Minibinder variants against a Streptomyces restriction endonuclease

The starting design is a 73-residue minibinder that sits mainly with its third helix against a largely hydrophobic, helical patch on the target, a restriction endonuclease from Streptomyces. All structures and binding effects described here are computed, not measured.

Target sequence: MTVLTAPSWSPPLGPSELAGVLTKLRQWTPYDGEAVLDDVGAVLDDVLPPQDVLADLAMRLSGHLARLADIAVATEAGQADPDADRLIRQARAVCAQQASVTQVPTMGQLRRLAWAVTELQERLTVLGCLRETA

Starting design: QDIYAKADGGYLEIDGSDGERVQIEEKIVIELLPDGEAFLEELKKSGNYPPDQENIDKLIEIVEKYIEKLKNQ

A model of the two together, with the target as the first chain:
Amino acid sequence: MTVLTAPSWSPPLGPSELAGVLTKLRQWTPYDGEAVLDDVGAVLDDVLPPQDVLADLAMRLSGHLARLADIAVATEAGQADPDADRLIRQARAVCAQQASVTQVPTMGQLRRLAWAVTELQERLTVLGCLRETA
Amino acid sequence: QDIYAKADGGYLEIDGSDGERVQIEEKIVIELLPDGEAFLEELKKSGNYPPDQENIDKLIEIVEKYIEKLKNQ
Repeated sequence: MTVLTAPSWSPPLGPSELAGVLTKLRQWTPYDGEAVLDDVGAVLDDVLPPQDVLADLAMRLSGHLARLADIAVATEAGQADPDADRLIRQARAVCAQQASVTQVPTMGQLRRLAWAVTELQERLTVLGCLRETA
Repeated sequence: QDIYAKADGGYLEIDGSDGERVQIEEKIVIELLPDGEAFLEELKKSGNYPPDQENIDKLIEIVEKYIEKLKNQ
């Protein structure tokens, strides 16, 4: 046992908690910028999405926003850029508001999600926090 | 308004489940790996953030070895 960096943590996590961490790591997938842009585009396009897909779009956009916020925290983008810090806090607030929605989301709520996703994605791209595939 | 969330960086406290999840994952990388803080810094500096599948596979292997070490205590 030579965990210098984690004296308060070693051994605060038991095997069951560590198994939970493994589950999250095994579920990890690469950031998919095309999926994000497709879902944002579906909401911000001139043609309104059908009523029966709104709940699924909200779920996916909320997931994208939460994922971008997690990436921003992991890359410490807020320490490098005050605008990123603001957008991270905004993203978390928007995700919290979406979690309290009990029924099919409105187009206003979907556009709010889509704008938050767009702003954070663009800022992280400028900061080099998102990898380009080619 | 989320005033208390701003005052203490407490966006982790407002969304306890989400905030706890993010803190646990980052804390585990930094605190459980012998050179976890240095490893994470190298990924950030090399432009390999977000991690690719290979880096995630390395993290999984490290955590699995740590779990195995705990079981053999």

Along that binder helix, Ile56, Ile60, Val63, Tyr66 and Ile67 cover target Leu18, Leu22, Leu25 and Trp28, while binder Glu64 forms a salt bridge with target Arg26. Elsewhere, binder Lys44 pairs with target Glu76, and binder Tyr49 rests on target Thr75.

Mutant 1. Tyr11Phe+Tyr49Gln is predicted to make the binder far more potent at binding than the starting design. Binder position 11, in strand 2, has no lasting target contact with either side chain. Loop position 49 leaves target Thr75 and only grazes target Gly128 and Arg131, and the binder adopts a different pose. These local contacts do not explain the gain, and neither mutation can be credited alone. Both are carried forward as the running best.

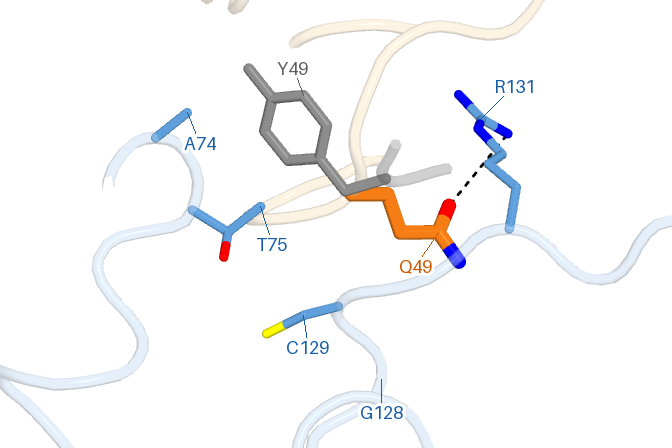
Tyr49Gln, with the old side chain in gray, the new one in orange, and target residues including Thr75, Gly128 and Arg131 in blue. These views use one predicted model apiece and draw its polar contacts as dashes; the description keeps to bonds found in a majority of the models.

Mutant 2. The Pro50Asn variant looks like a better binder than the running best in the model. Proline in this binder loop offers only a backbone hydrogen bond to target Arg131. Asparagine keeps it, adds hydrogen bonds to the backbones of target Cys129 and Arg131, and lies against target Ile71 and Leu130. Unlike proline, it has backbone and side-chain NH groups to donate, which probably suits this target loop. The mutation is kept.

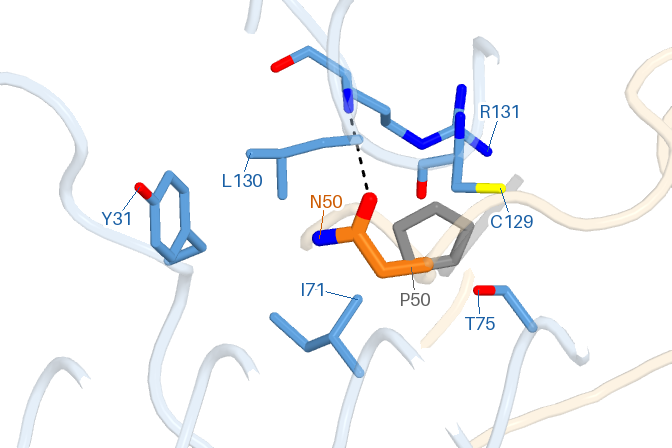
Pro50Asn with target Ile71, Cys129, Leu130 and Arg131.

Mutant 3. The predicted effect of Gly16Phe on binding is favorable. Glycine in binder strand 2 makes no stable contact, whereas the phenyl ring reaches target Val21, Lys24 and Leu25. The likely benefit is burial of two aliphatic side chains and the hydrocarbon stem of the lysine. Phe16 joins the running best.

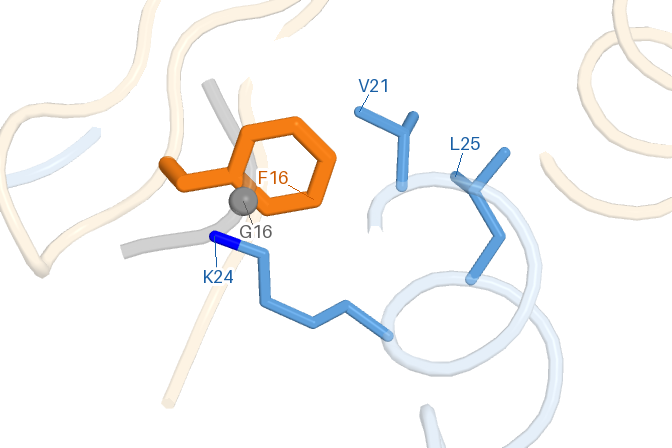
Gly16Phe with target Val21, Lys24 and Leu25.

Mutant 4. Ser17Glu is expected to leave the binder far less potent at binding than the running best. The small loop serine fits against target Asp70 and Val73. Glutamate loses that fit and brings a negative charge close to Asp70, and binder Gln1 and Asp2 also lose contact with that target residue. Repulsion and extra bulk may both contribute. Ser17 stays.

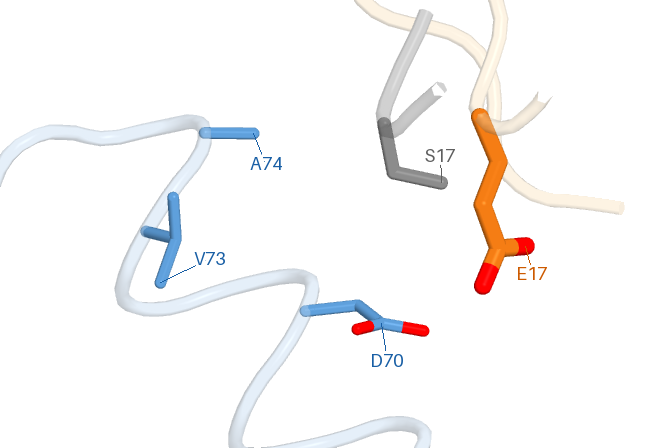
Ser17Glu with target Asp70, Val73 and Ala74.

Mutant 5. As modelled, Asn50Tyr looks like a worse binder than the running best. Tyrosine hydrogen-bonds to target Trp28 and Arg67 and reaches target Tyr31 and Thr75. However, it gives up target Leu130 and the bond to the backbone of target Arg131, while neighboring binder Gln49 loses its backbone bond to target Gly128. A close fit to the target loop seems to matter more than the ring's wider reach. Asn50 is retained.

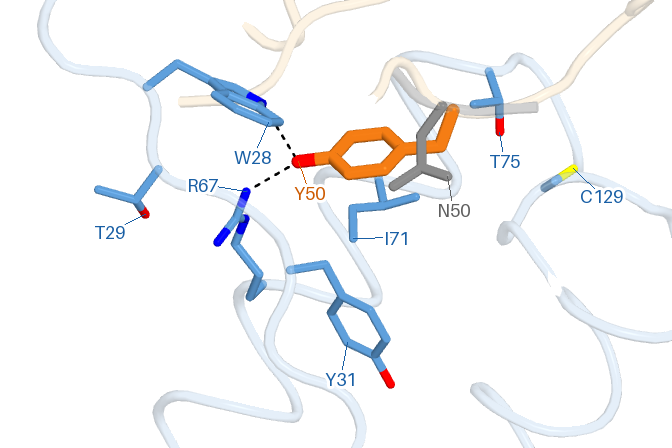
Asn50Tyr with target Trp28, Tyr31, Arg67, Ile71 and Thr75.

Mutant 6. For Phe16Met+Asn50Tyr, the computed effect on binding is strongly unfavorable. Methionine still touches target Val21 and Lys24 but misses Leu25, and tyrosine again trades contacts with the target loop for target Trp28 and Arg67. The drop is larger than with Asn50Tyr alone, suggesting that losing the ring at binder position 16 adds a cost. Neither mutation is kept.

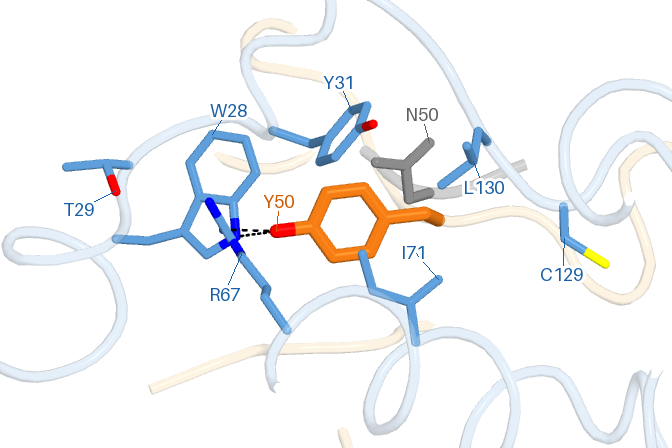
Asn50Tyr in the double mutant, with target Trp28, Tyr31, Arg67 and Cys129.

Mutant 7. Asp2Met+Phe16Ile is predicted to make binding far weaker than in the running best. Binder Asp2, in the N-terminal loop, forms a salt bridge with target Arg67 and a hydrogen bond with target Trp28. Methionine makes neither and touches only target Asp70. The shorter, branched isoleucine at binder position 16 loses target Leu25. Either loss could matter, and their effects cannot be separated here. Both mutations are dropped.

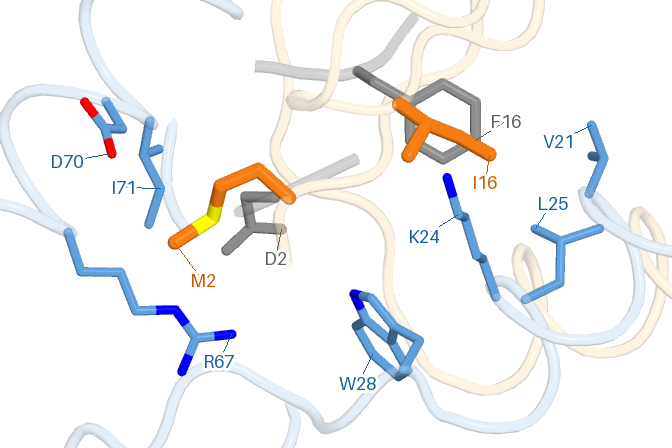
Asp2Met+Phe16Ile with target Val21, Leu25, Trp28, Arg67 and Asp70.

Mutant 8. The Ile3Tyr variant comes out as a worse predicted binder than the running best. In binder strand 1, both side chains lie against target Leu25 and Trp28. With tyrosine, binder Asp2 no longer rests on target Arg67, and hydrogen bonds to the backbones of target Ser10 and Gly128 disappear. The larger ring may be nudging the binder out of place. Ile3 stays.

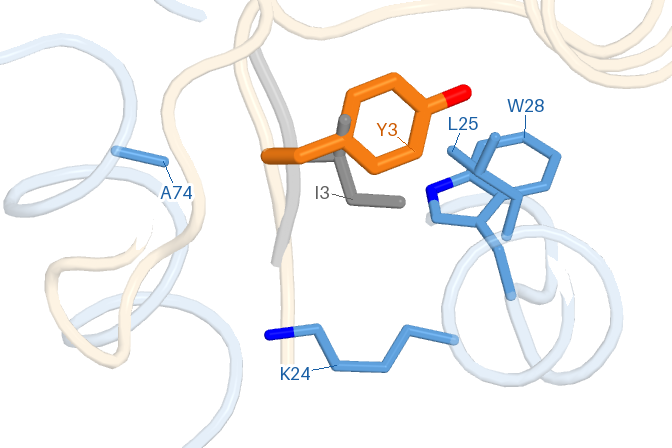
Ile3Tyr with target Lys24, Leu25, Trp28 and Ala74.

Mutant 9. The modelled effect of Ser17Glu+Asp52Ser on binding is strongly unfavorable. Binder Glu17 again sits near the like charge of target Asp70. In the loop before binder helix 3, Ser52 still touches target Arg131 but cannot replace the aspartate's salt bridge. Ser17Glu alone already causes a large drop, so the share of Asp52Ser is unclear. The running best is unchanged.

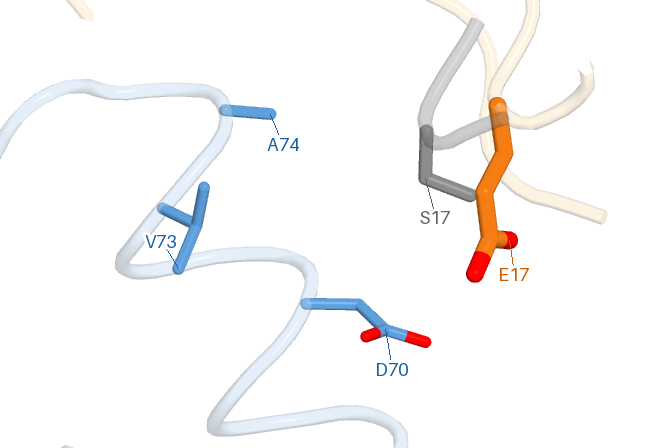
Ser17Glu in the double mutant, with target Asp70, Val73 and Ala74.

Mutant 10. Asp52Thr is expected to render the binder less potent at binding than the running best. Threonine remains against target Arg131, but the salt bridge is gone. No other contact changes, which points to the negative charge as the useful feature of this position. Asp52 is retained.

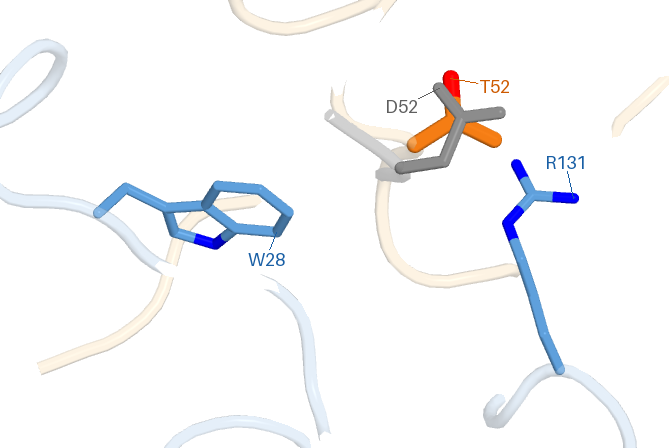
Asp52Thr with target Trp28 and Arg131.

Mutant 11. In the prediction, Ser46Asn looks like a far worse binder than the running best. Either side chain at this position in binder helix 2 only brushes target Arg131, so the direct contacts do not explain the result. Binder Gln1 and Asp2 lose contacts with target Asp70, and the latter also leaves target Ile71, suggesting an indirect disturbance. Ser46 stays.

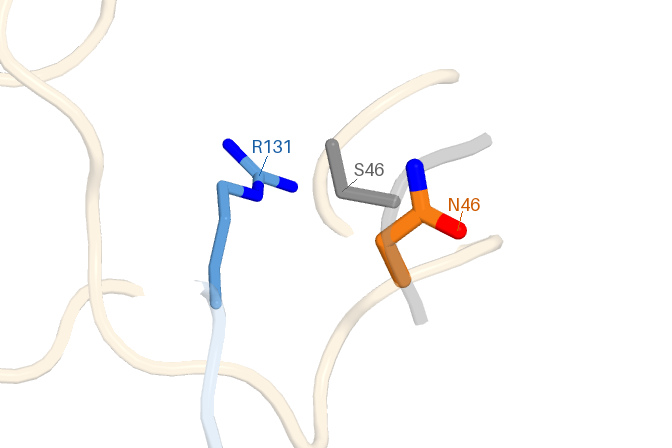
Ser46Asn with target Arg131.

Mutant 12. The computed effect of Gln49Val on binding is about neutral. Glutamine makes a backbone-to-backbone hydrogen bond with target Gly128 and touches target Arg131. Valine loses the bond but nestles against target Cys129, Leu130 and Arg131, so added packing may offset the loss. The running best keeps Gln49.

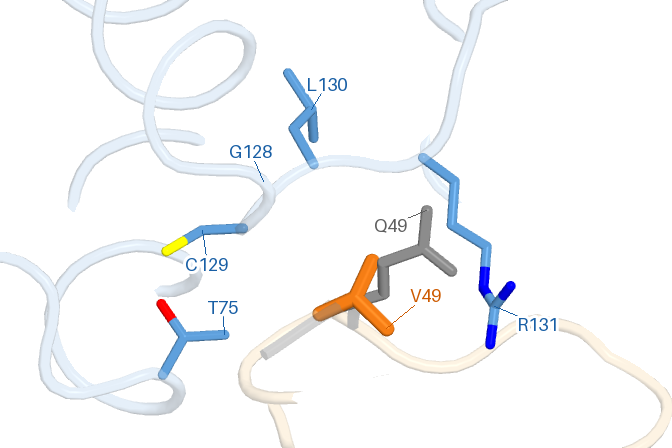
Gln49Val with target Gly128, Cys129, Leu130 and Arg131.

Mutant 13. Val63Lys is predicted to weaken binding greatly relative to the running best. From binder helix 3, valine sits among target Leu18, Leu22 and Leu25. Lysine reaches only target Val21, and binder Phe16 also loses target Leu25. A long, charged side chain is probably costly to bury among these leucines. Val63 is retained.

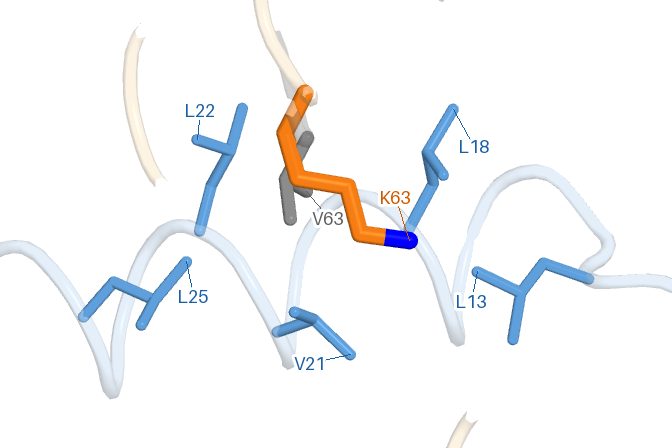
Val63Lys with target Leu18, Val21, Leu22 and Leu25.

Mutant 14. The Asp15Ile variant is modelled as a better binder than the running best. Aspartate in binder strand 2 lies near the like charge of target Glu76. Isoleucine instead rests on target Ala74, and binder Lys6 gains a salt bridge with target Glu76. Relief of repulsion and new nonpolar contact may both help. The mutation is carried forward.

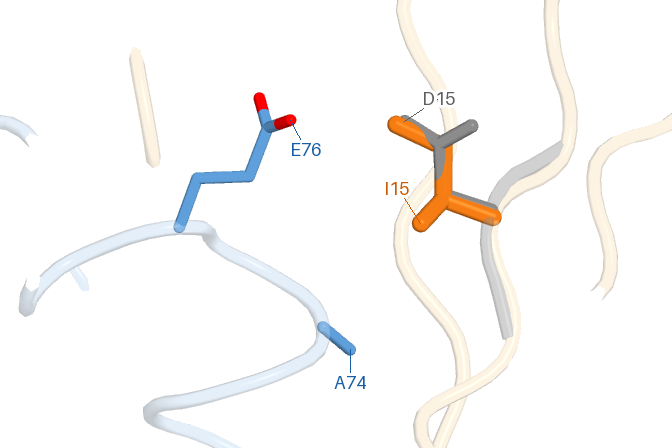
Asp15Ile with target Ala74 and Glu76.

Mutant 15. Ile3Leu has essentially no predicted effect on binding. Leucine covers target Leu25 and Trp28 as isoleucine does, and binder Val63 picks up target Leu18. Taken with Ile3Tyr, this suggests that the site suits a medium aliphatic side chain, wherever it branches. Ile3 stays.

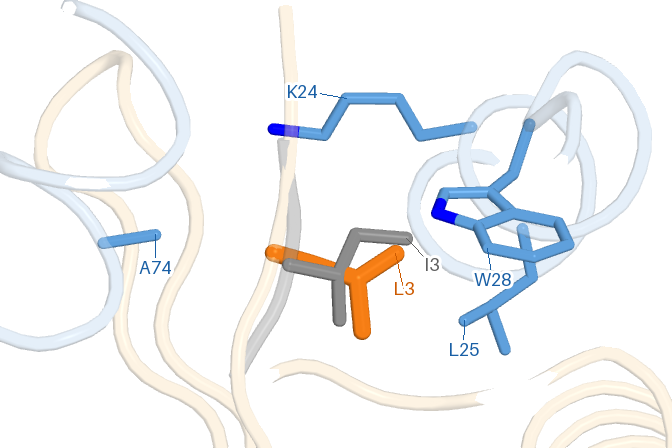
Ile3Leu with target Lys24, Leu25, Trp28 and Ala74.

Mutant 16. Ser17Pro is expected to make the binder far less potent at binding than the running best. Proline loses the serine's contacts with target Asp70 and Val73 and finds no stable replacement. Binder Ile15 also leaves target Ala74, and binder Lys6 parts from target Glu76. The rigid ring may reshape the loop, and since glutamate also fares badly here, the serine's fit seems to matter beyond charge alone. Ser17 is retained.

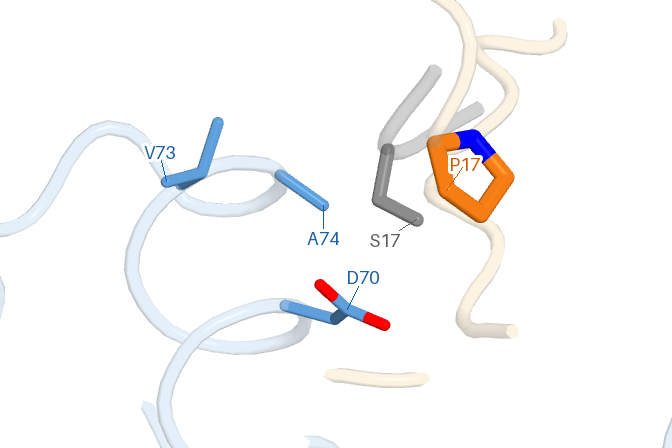
Ser17Pro with target Asp70, Val73 and Ala74.

The best design overall is mutant 14, which carries Tyr11Phe+Asp15Ile+Gly16Phe+Tyr49Gln+Pro50Asn. It is predicted to bind far better than the starting design, and its interface is modelled with confidence.

Final design: QDIYAKADGGFLEIIFSDGERVQIEEKIVIELLPDGEAFLEELKKSGNQNPDQENIDKLIEIVEKYIEKLKNQ

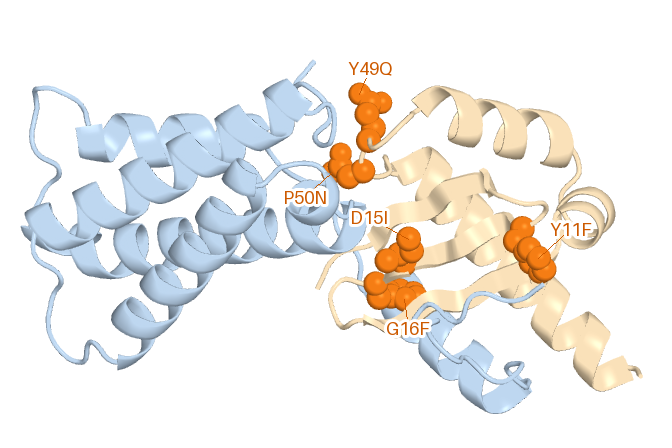
The final complex, with the target in pale blue, the binder in pale orange, and side chains that differ from the start as orange spheres.

Against this target, the predictions favor hydrophobic cover for its Leu18, Val21, Leu22, Leu25 and Trp28. The binder supplies this through Ile56, Leu59, Ile60, Val63, Tyr66 and Ile67 in helix 3, an aromatic ring at position 16, and isoleucine or leucine at position 3. Around that patch, the preferred design matches charges: binder Asp2 with target Arg67, binder Asp52 with target Arg131, binder Glu64 with target Arg26, and binder Lys6 with target Glu76.

The predictions also favor asparagine at binder position 50 for hydrogen bonding to the target loop, a nonpolar side chain at 15, and serine at 17 and 46, while 49 accepts glutamine or valine. They disfavor acids at binder positions 15 and 17, proline at 17, lysine at 63, bulky tyrosine at 3 or 50, and loss of the negative charge at 52.